# Replacements in an antibody Fv against a Bacteroidota nuclear pore complex subunit

The target was a Bacteroidota protein annotated as a nuclear pore complex subunit, or possibly one domain of it.

Target sequence: MEALIIKETNDTPTITFDKENNRFEIKGKSLPENVNSFYEPVLKWLEQYFENPNPKTEFYFNLDYLNTASSKSMLSLLLILESAVTAGHKVEIIWQYLIDDEDMFDVGEEYSQIIKVPFKFESFESED

Starting Fv, with heavy and light chains each numbered sequentially: VH: QVQLVQSGGGLVKPGGSLRLSCAASGFTLSKDLMSWIRQAPGKGLEWVSDIFPAFGITEYADFVKGRLTISRDNVKNSMYLHMNSLRVEDTAVYYCARGRGGDGVWGQGTLVTVSA VL: EIVMTQSPGTLSLSPGETATLSCRASQMIFSIFLAWYQQRRGQAPRLLIYGASNRTTDTPDRFRGSGSGTDFILTISRLEPEDFAVYYCQYSYNFRTTFGQGTKLEIK

Computed backbone of the complex, before any changes:
């Protein structure tokens, strides 16, 4: 399965979904002009991936910002992961956030209360 | 025990308003996707509206056109469908439902009749 | 806009037979968001199958969902009297939900 690699812009995150190397990451800011156009290929890739997933899949989320429209698309993505867990696949979410970013921690915590996928929270410090 | 109990409904003239209620017990309504679905007499199911867990996200079918509004009261563990500018074609049984995967729960349905 | 089309509109069978109900999407869809509902006369609908093929805990194993892409099938083996009802497929993706028009399964 070919990897999905999308490079970041000022308004869109980096997407790195790579089955062969077992790497699954979304990093950066999400405020695309057309949220559906940006996220539709991401969601399609995930459906195809879960037809024959790796034995364990760890999804890393390292987000600086989500606008309201992106939060809805992110919820759609997380519901795909939940469906995979319900079907018996091993999936885990690693929610990464700056240690003093209370807003992004709260976003992750809110998702963790409604999405039936195991969450791990990892804080990190700013590199100045 | 998980339940959705509906109230409201009745007969109203075209252009009128109603509020349908859906009270949850056995689970926290605000932590699940909740839906309104309607069924006109002798017809199939038609999606009306969703309210998503967290973030206050709501969505509506195109035919709603701002006339129907979904809301939630977390203290009462209830959701509502605010119905305005009602038309004869809005006549249906309205169901509330918990719309998540393998644990879907439906209310008993509430009849709304819009008639001159 | 995705349209879900069910066939046949009405299916007449006897208890003990096998029913095959079809649901077709107007374009390729994600099967993990495809569901099947049962509605008995005078009752609210209930969820039978989610993710195209997963039964709920209350759904007997004689109910089997299958399919992908645009074509989905609900198979009901060894029909029981309580299985004679209306069946709906549903697709819920990208904040939109669509039901098929239903298949009425009636006793011959």
């Amino acid at each position: 399965m070919e990897a999905l690699i999308i490079k970041e812009t000022n308004d869109t995150p980096t997407i790195t979904f790579d089955k062969e190397n077992n790497r699954f990451e979304i990093k950066g800011k999400s405020l695309p002009e057309n949220v559906n156009s940006f996220y539709e290929p991401v969601l399609k890739w995930l459906e195809q991936y879960f037809e024959n997933p790796n034995p364990k899949t760890e999804f890393y989320f390292n987000l600086d910002y989500l606008n309201t429209a992106s939060s809805k698309s992110m919820l759609s993505l997380l519901l795909i992961l939940e469906s995979a867990v319900t079907a018996g696949h091993k999936v885990e979410i690693i929610w990464q956030y700056l240690i003093d970013d209370e807003d992004m921690f709260d976003v992750g915590e809110e998702y963790s209360q409604i999405i039936k996928v195991p969450f791990k929270f990892e804080s990190f410090e700013s590199e100045d | 025990q998980v339940q959705l109990v509906q109230s409201g409904g009745g007969l109203v003239k075209p252009g009128g308003s109603l509020r349908l209620s859906c009270a949850a017990s056995g689970f926290t309504l605000s932590k699940d996707l909740m839906s309104w679905i309607r069924q006109a007499p002798g017809k199939g199911l038609e999606w009306v509206s969703d309210i998503f867990p967290a973030f206050g996200i709501t969505e509506y079918a195109d035919f709603v056109k701002g006339r129907l509004t979904i809301s939630r009261d977390n203290v009462k563990n209830s959701m509502y469908l605010h119905m305005n500018s009602l038309r004869v074609e809005d006549t249906a049984v309205y169901y509330c439902a918990r719309g998540r995967g393998g644990d879907g729960v439906w209310g008993q349905g509430t009849l709304v009749t819009v008639s001159a | 806009e995705i349209v879900m089309t069910q066939s046949p509109g009405t299916l007449s069978l006897s208890p003990g037979e096998t029913a095959t109900l079809s649901c077709r999407a107007s374009q390729m869809i994600f099967s993990i968001f495809l569901a099947w509902y049962q509605q008995r006369r005078g009752q609210a609908p209930r969820l039978l199958i989610y993710g195209a093929s997963n039964r709920t805990t209350d759904t007997p194993d004689r109910f089997r969902g299958s399919g992908s892409g645009t074509d989905f099938i609900l198979t009901i083996s060894r029909l029981e009297p309580e299985d004679f009802a209306v069946y709906y497929c549903q697709y819920s993706y990208n904040f939109r939900t669509t039901f098929g028009q239903g298949t009425k399964l009636e006793i011959k």

All structures, and every judgment that binding rose, fell or held steady, were computed rather than measured.

## Variant 1: light Y93T

Light Tyr93, in CDR-L3, rested against target Leu43 and was replaced by threonine. Predicted binding was much weaker, and the starting Fv remained the working design.

The calculation could not place this variant on the target reliably, so there were no new contacts to interpret. Threonine retains a hydroxyl but lacks the reach and broad face of the aromatic ring, which probably supported this part of the interface.

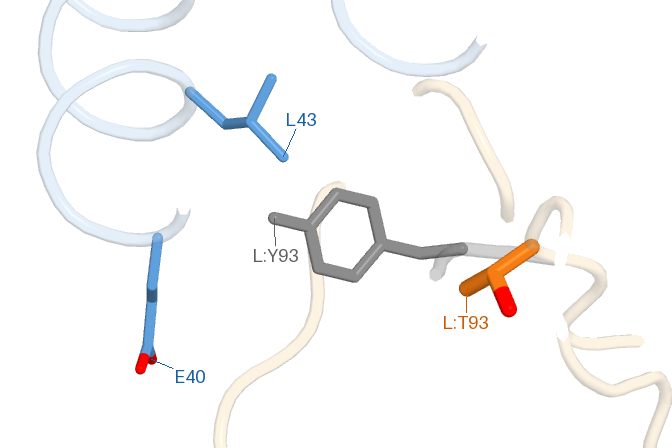
Light Y93T, with the old side chain in gray, the new one in orange, and target Glu40 and Leu43 in blue. These views use one predicted model apiece and draw its polar contacts as dashes; a bond that most other predictions lack is treated as absent in the text.

## Variant 2: heavy E59W

Tryptophan replaced heavy Glu59, a CDR-H2 residue that formed a salt bridge with target Lys72. The calculation strongly disfavored the replacement, and it was dropped.

No dependable binding geometry emerged. A bulky, neutral indole cannot supply the negative charge that complemented the lysine, making the lost ion pair a likely cause.

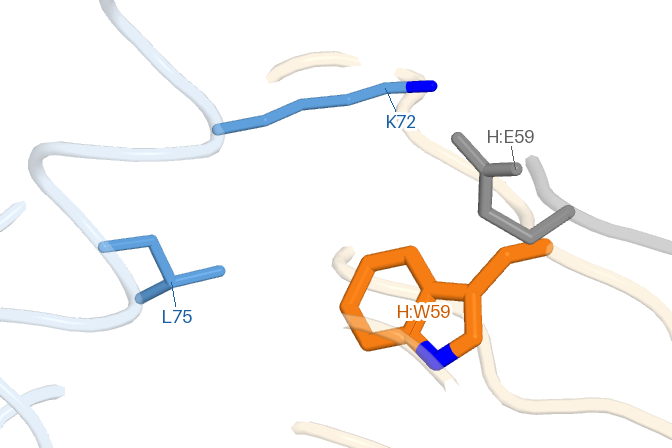
Heavy E59W beside target Lys72 and Leu75.

## Variant 3: heavy P53Q

Heavy Pro53, which lay against target Ile114 in the CDR-H2 contact patch, became glutamine. The modelled interaction got stronger, and this variant became the working design.

Gln53 itself had no persistent target partner. Instead, heavy Lys31 and Phe52 gained contact with target Ile114, and heavy Phe55 reached target Leu75, while heavy Ala54 and Phe55 left target Glu110. Removing proline's backbone constraint may have let the loop settle more closely over the hydrophobic surface.

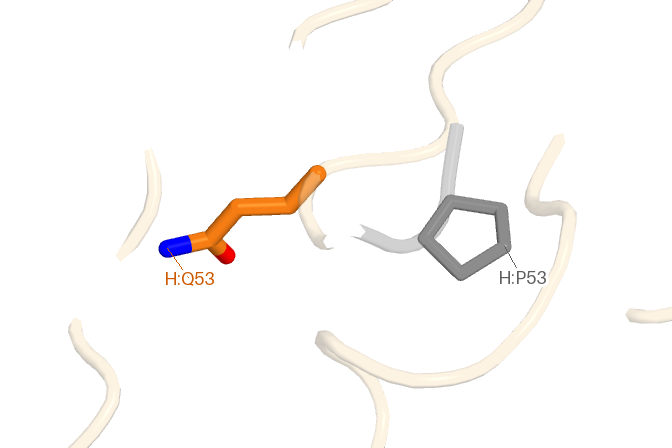
Heavy P53Q, with the old binder overlaid on the new pose and no target residue near enough to draw.

## Variant 4: heavy G101R

Arginine was placed at heavy Gly101, a CDR-H3 position with no consistent target contact. Predicted binding was essentially unchanged, so glycine stayed.

Arg101 hydrogen-bonded to the backbone of target Ile114 and leaned against target Lys116. This also brought positive charges together, and their repulsion may have cancelled the benefit of the new contacts.

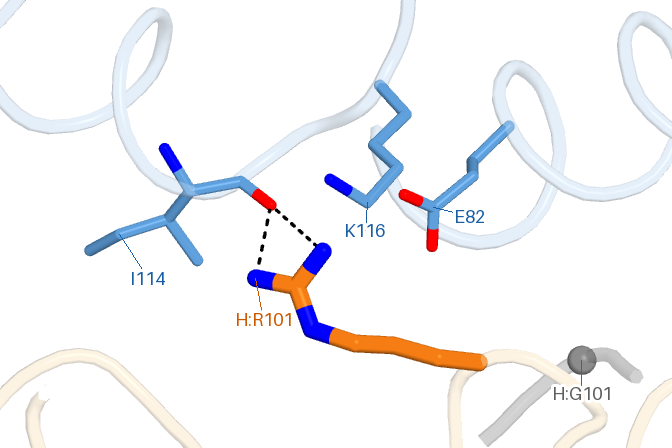
Heavy G101R with target Glu82, Ile114 and Lys116.

## Variant 5: heavy F55M

Heavy Phe55, then touching target Leu75, Tyr111 and Ile114, was replaced by methionine. The variant scored about level with the working design and was not retained.

Met55 touched the same residues, although a hydrogen bond between light Ser31 and target Glu47 disappeared. A flexible nonpolar chain apparently served as well as an aromatic ring on this patch.

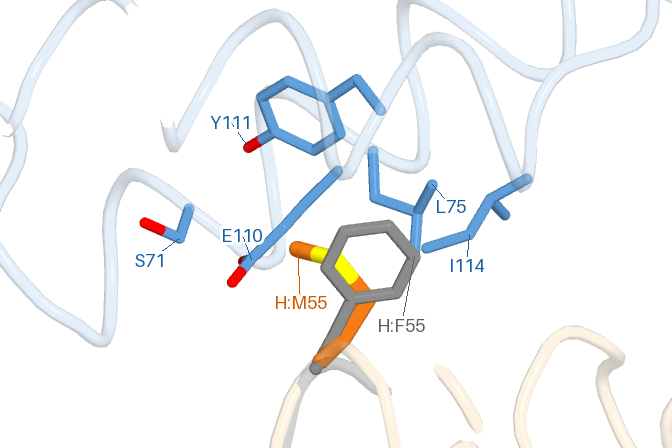
Heavy F55M among target Ser71, Leu75, Glu110, Tyr111 and Ile114.

## Variant 6: heavy E59W

Heavy Glu59, still paired with target Lys72, was again replaced by tryptophan, now in the presence of heavy Gln53. The variant scored far below the working design, which kept its glutamate.

Trp59 found no lasting contact. Light Phe33 reached target Ser76 and light Asn94 hydrogen-bonded to target Asn36, but heavy Lys31 lost target Ile114, and both heavy Phe55 and light Phe95 lost target Leu75. The salt bridge may therefore have helped to position the surrounding packing as well as providing attraction.

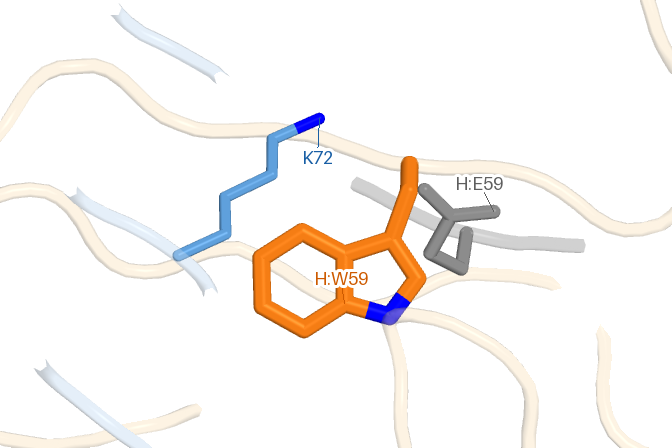
Heavy E59W next to target Lys72.

## Variant 7: light M28Q

Light Met28, in CDR-L1, had no regular partner on the target and was changed to glutamine. The calculation showed no real preference, and methionine was kept.

Gln28 did not engage the target either. Exchanging a nonpolar side chain for a polar one of similar length probably mattered little outside the contact surface.

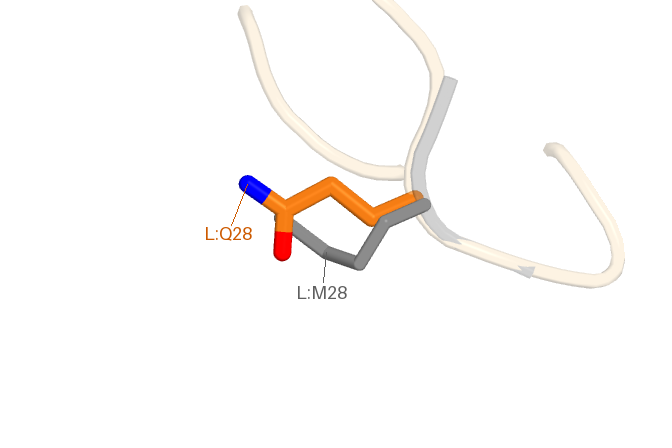
Light M28Q, with the old binder superposed on the new pose and no target residue within drawing range.

## Variant 8: heavy F55I

Isoleucine replaced heavy Phe55, whose ring sat against target Leu75, Tyr111 and Ile114. Predicted binding was stronger, and the replacement joined heavy P53Q in the working design.

Ile55 kept only target Tyr111. Elsewhere, heavy Glu59 added packing against target Lys72, and light Phe33 met target Ser76 and Leu79. A close approach of like charges between heavy Arg100 and target Lys116 vanished, as did the contact of heavy Lys31 with target Ile114 and a hydrogen bond from light Ser31 to target Glu47. Since methionine had brought no gain, the compact, branched shape of isoleucine may have allowed a better fit across both chains.

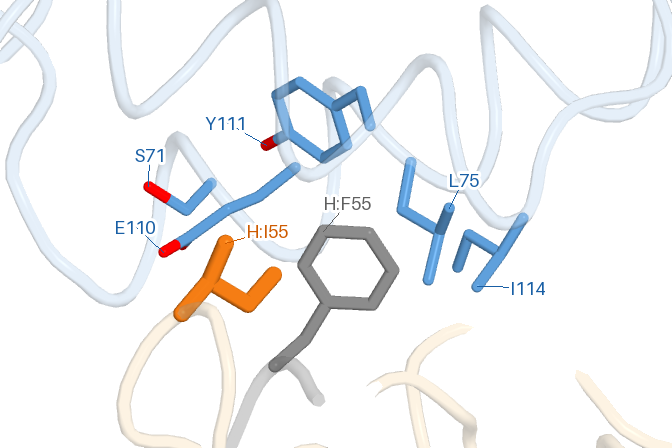
Heavy F55I among target Ser71, Leu75, Glu110, Tyr111 and Ile114.

## Variant 9: heavy G101R

Heavy Gly101 still lacked a stable contact when arginine was tried in the updated working design. The modelled interaction stayed about as strong, and the replacement was left out.

Arg101 came near the positive charge of target Lys116, this time without the backbone hydrogen bond. The contacts did not explain why that carried no evident cost.

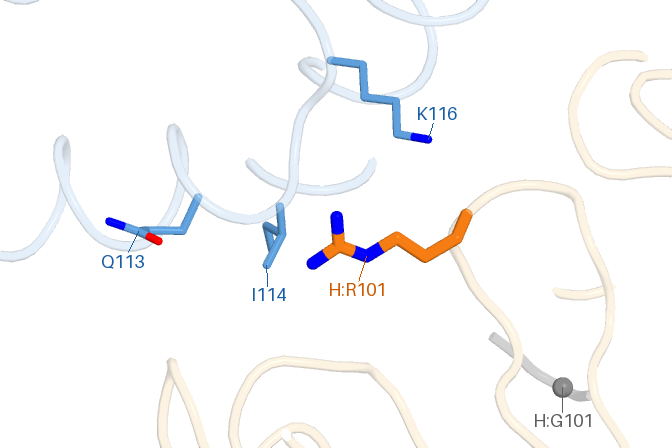
Heavy G101R near target Gln113, Ile114 and Lys116, with the old binder overlaid on the new pose.

## Variant 10: heavy F52Y and heavy R100W

Heavy Phe52, which touched target Ile114 from CDR-H2, became tyrosine. At the same time, tryptophan replaced heavy Arg100, the CDR-H3 residue salt-bridged to target Glu82. Predicted binding was far weaker, and neither replacement was kept.

Tyr52 contacted target Leu75 and Ile114, while Trp100 lay against target Leu79. The new nonpolar contacts plausibly failed to compensate for the missing charge pair, although this variant could not separate the effects of its replacements.

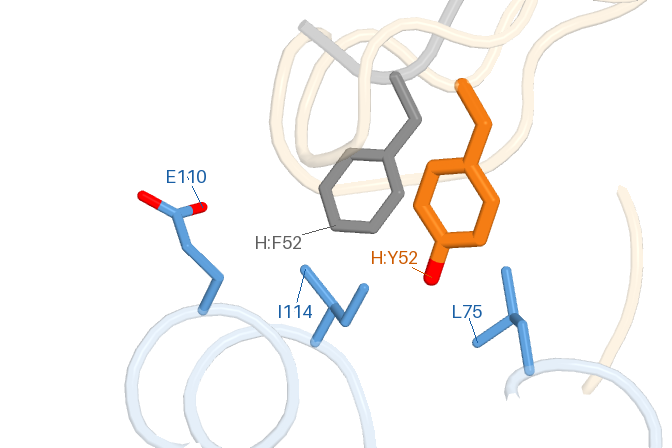
Heavy F52Y with target Leu75, Glu110 and Ile114.

## Variant 11: light N94Y

Light Asn94, in CDR-L3, hydrogen-bonded to target Asn36 and was replaced by tyrosine. The variant scored below the working design, so asparagine remained.

Tyr94 spread over target Asn36, Lys72 and Ser73 and formed a hydrogen bond to the backbone of target Ala69. The small amide probably suited this polar patch better than a large ring, which gave up the Asn36 hydrogen bond and may have shielded polar groups from water.

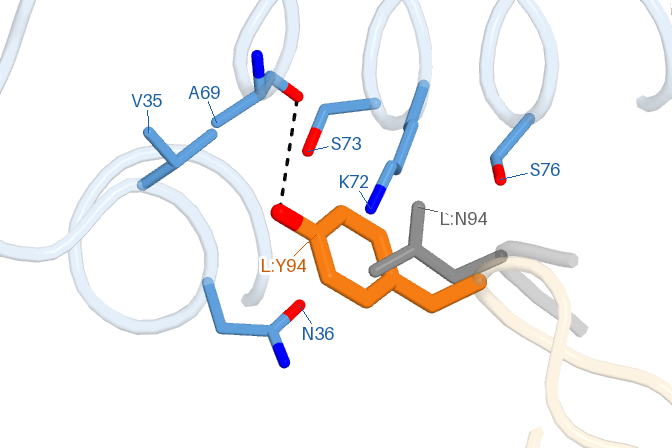
Light N94Y with target Val35, Asn36, Ala69, Lys72, Ser73 and Ser76.

## Variant 12: heavy R100N

Heavy Arg100, the salt-bridge partner of target Glu82, was changed on its own to asparagine. The modelled interaction got much weaker, and arginine was retained.

Asn100 made no sustained contact, and the only addition elsewhere was light Phe30 against target Glu40. A short, neutral side chain presumably lacked both the reach and the charge needed here. This also suggested that losing arginine could have been enough to account for variant 10.

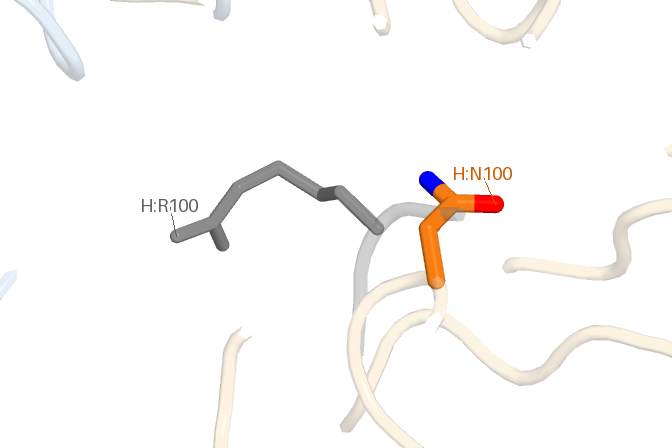
Heavy R100N, with the old binder laid over the new pose and no target residue close enough to show.

## Variant 13: heavy F52L and light I32V

Leucine replaced heavy Phe52, which contacted target Ile114, and valine replaced light Ile32, which contacted target Ile80 and Ser83 from CDR-L1. The calculation favored the pair, and both entered the working design.

Leu52 held on to target Ile114, whereas Val32 only grazed target Glu47, Ile80 and Ser83. Light Phe33 gained target Ile80, and heavy Arg100 settled against target Ile114 while again approaching target Lys116. Smaller hydrophobic side chains may have made room for neighboring residues to fit, but neither replacement could be credited alone.

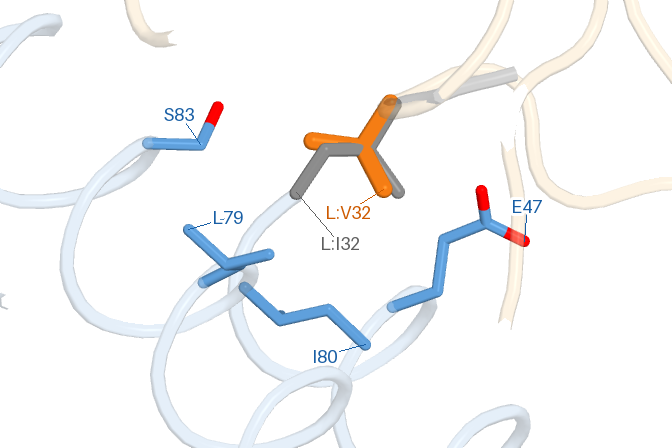
Light I32V with target Glu47, Leu79, Ile80 and Ser83.

## Variant 14: light T56A

Light Thr56, a CDR-L2 residue without a persistent target contact, was shortened to alanine. Predicted binding held steady, and the working design was unchanged.

Ala56 was likewise unengaged, so the removed hydroxyl and methyl groups had probably contributed little to the interface.

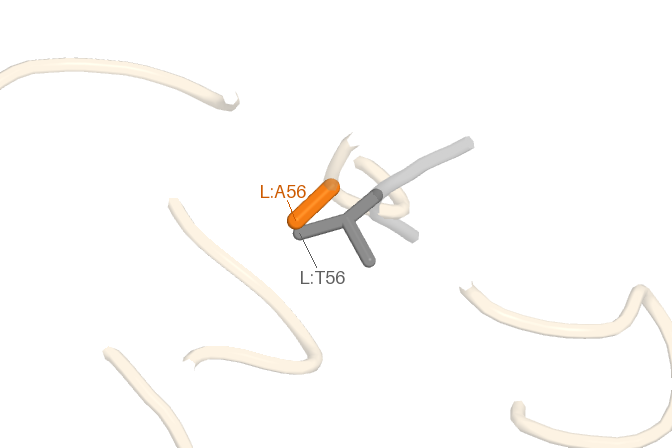
Light T56A, with no target residue near enough to appear.

## Variant 15: heavy G101R

With heavy Leu52 and light Val32 in place, arginine again replaced heavy Gly101, which still had no firm target partner. The variant scored about the same and was not carried forward.

Arg101 formed a salt bridge with target Glu82, packed against it and Leu79, and hydrogen-bonded to the target Ile114 backbone, close to the like charge of Lys116. Heavy Lys31 also paired with target Glu110. However, heavy Arg100 surrendered its own interactions with Glu82 and Ile114. The new arginine seemed mostly to have taken over its neighbor's role.

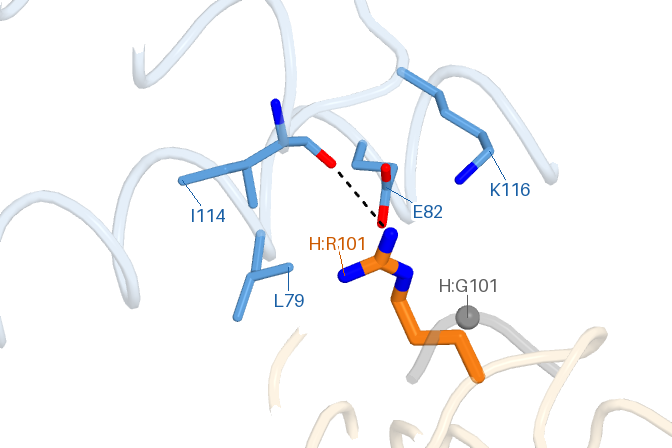
Heavy G101R with target Leu79, Glu82, Ile114 and Lys116.

## Variant 16: light S31K

Light Ser31, whose CDR-L1 backbone hydrogen-bonded to target Glu47, became lysine. The calculation neither favored nor disfavored this, and serine stayed.

Lys31 preserved the backbone bond but formed no salt bridge with the glutamate. A main-chain interaction can survive a change of side chain, which likely explained the tolerance.

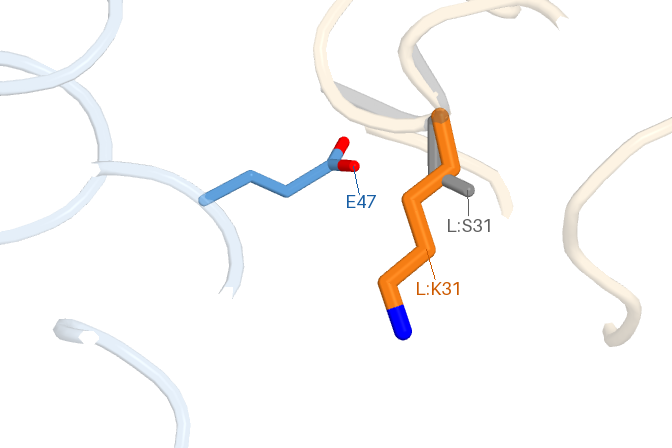
Light S31K beside target Glu47.

## Variant 17: heavy L33V and heavy I55F

Heavy Leu33, in CDR-H1 and without regular target contact, became valine, while heavy Ile55, resting on target Tyr111, reverted to phenylalanine. Predicted binding was about equal to that of the working design, and neither replacement was adopted.

Val33 remained unengaged, and Phe55 touched target Ser71, Glu110, Tyr111 and Ile114. Heavy Lys31 gained a salt bridge to target Glu110, heavy Ala54 lost target Ile114, and heavy Arg100 was no longer close to target Lys116. Isoleucine's earlier advantage may have depended on its surroundings, or Val33 may have offset the reversion; the contacts did not settle this.

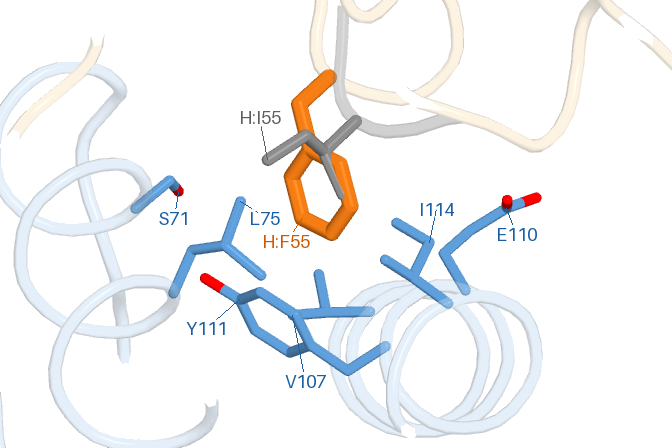
Heavy I55F among target Ser71, Leu75, Val107, Glu110, Tyr111 and Ile114.

## The design with heavy F52L, P53Q and F55I and light I32V

Variant 13 was the best overall. Its predicted binding was much stronger than that of the starting Fv, and its interface was modelled with confidence.

Final sequences: VH: QVQLVQSGGGLVKPGGSLRLSCAASGFTLSKDLMSWIRQAPGKGLEWVSDILQAIGITEYADFVKGRLTISRDNVKNSMYLHMNSLRVEDTAVYYCARGRGGDGVWGQGTLVTVSA VL: EIVMTQSPGTLSLSPGETATLSCRASQMIFSVFLAWYQQRRGQAPRLLIYGASNRTTDTPDRFRGSGSGTDFILTISRLEPEDFAVYYCQYSYNFRTTFGQGTKLEIK

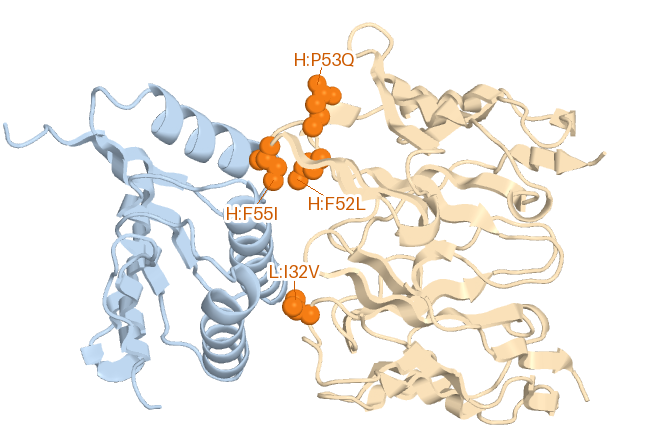
The whole final complex, with the target in pale blue, the binder in pale orange and side chains that differ from the start as orange spheres.

The predictions favored a binder that combined charge pairs with hydrophobic packing. Heavy Glu59 supplied a negative charge for target Lys72, and heavy Arg100 a long, positive side chain for target Glu82. Every variant that replaced either was strongly disfavored.

In CDR-H2, the favored combination put modestly sized nonpolar residues against the target: heavy Leu52 and Ala54 on Ile114, Ile55 on Tyr111, and Ile57 on Lys72. Glutamine was preferred to proline at heavy position 53.

The light chain contributed aromatic surfaces, with Phe30 on target Leu43, Lys44 and Glu47, Phe33 on target Ser76, Leu79 and Ile80, Tyr93 on target Leu43 and Ser76, and Phe95 on target Lys72 and Leu75. Of these, only Tyr93 was tested. The small, polar light Asn94 suited target Asn36, and light Val32 was favored in combination with heavy Leu52.

The calculations argued against neutralizing either salt bridge, shrinking light Tyr93 to threonine, or enlarging light Asn94 to tyrosine. Extra positive charge at heavy position 101 or light position 31 brought no predicted gain.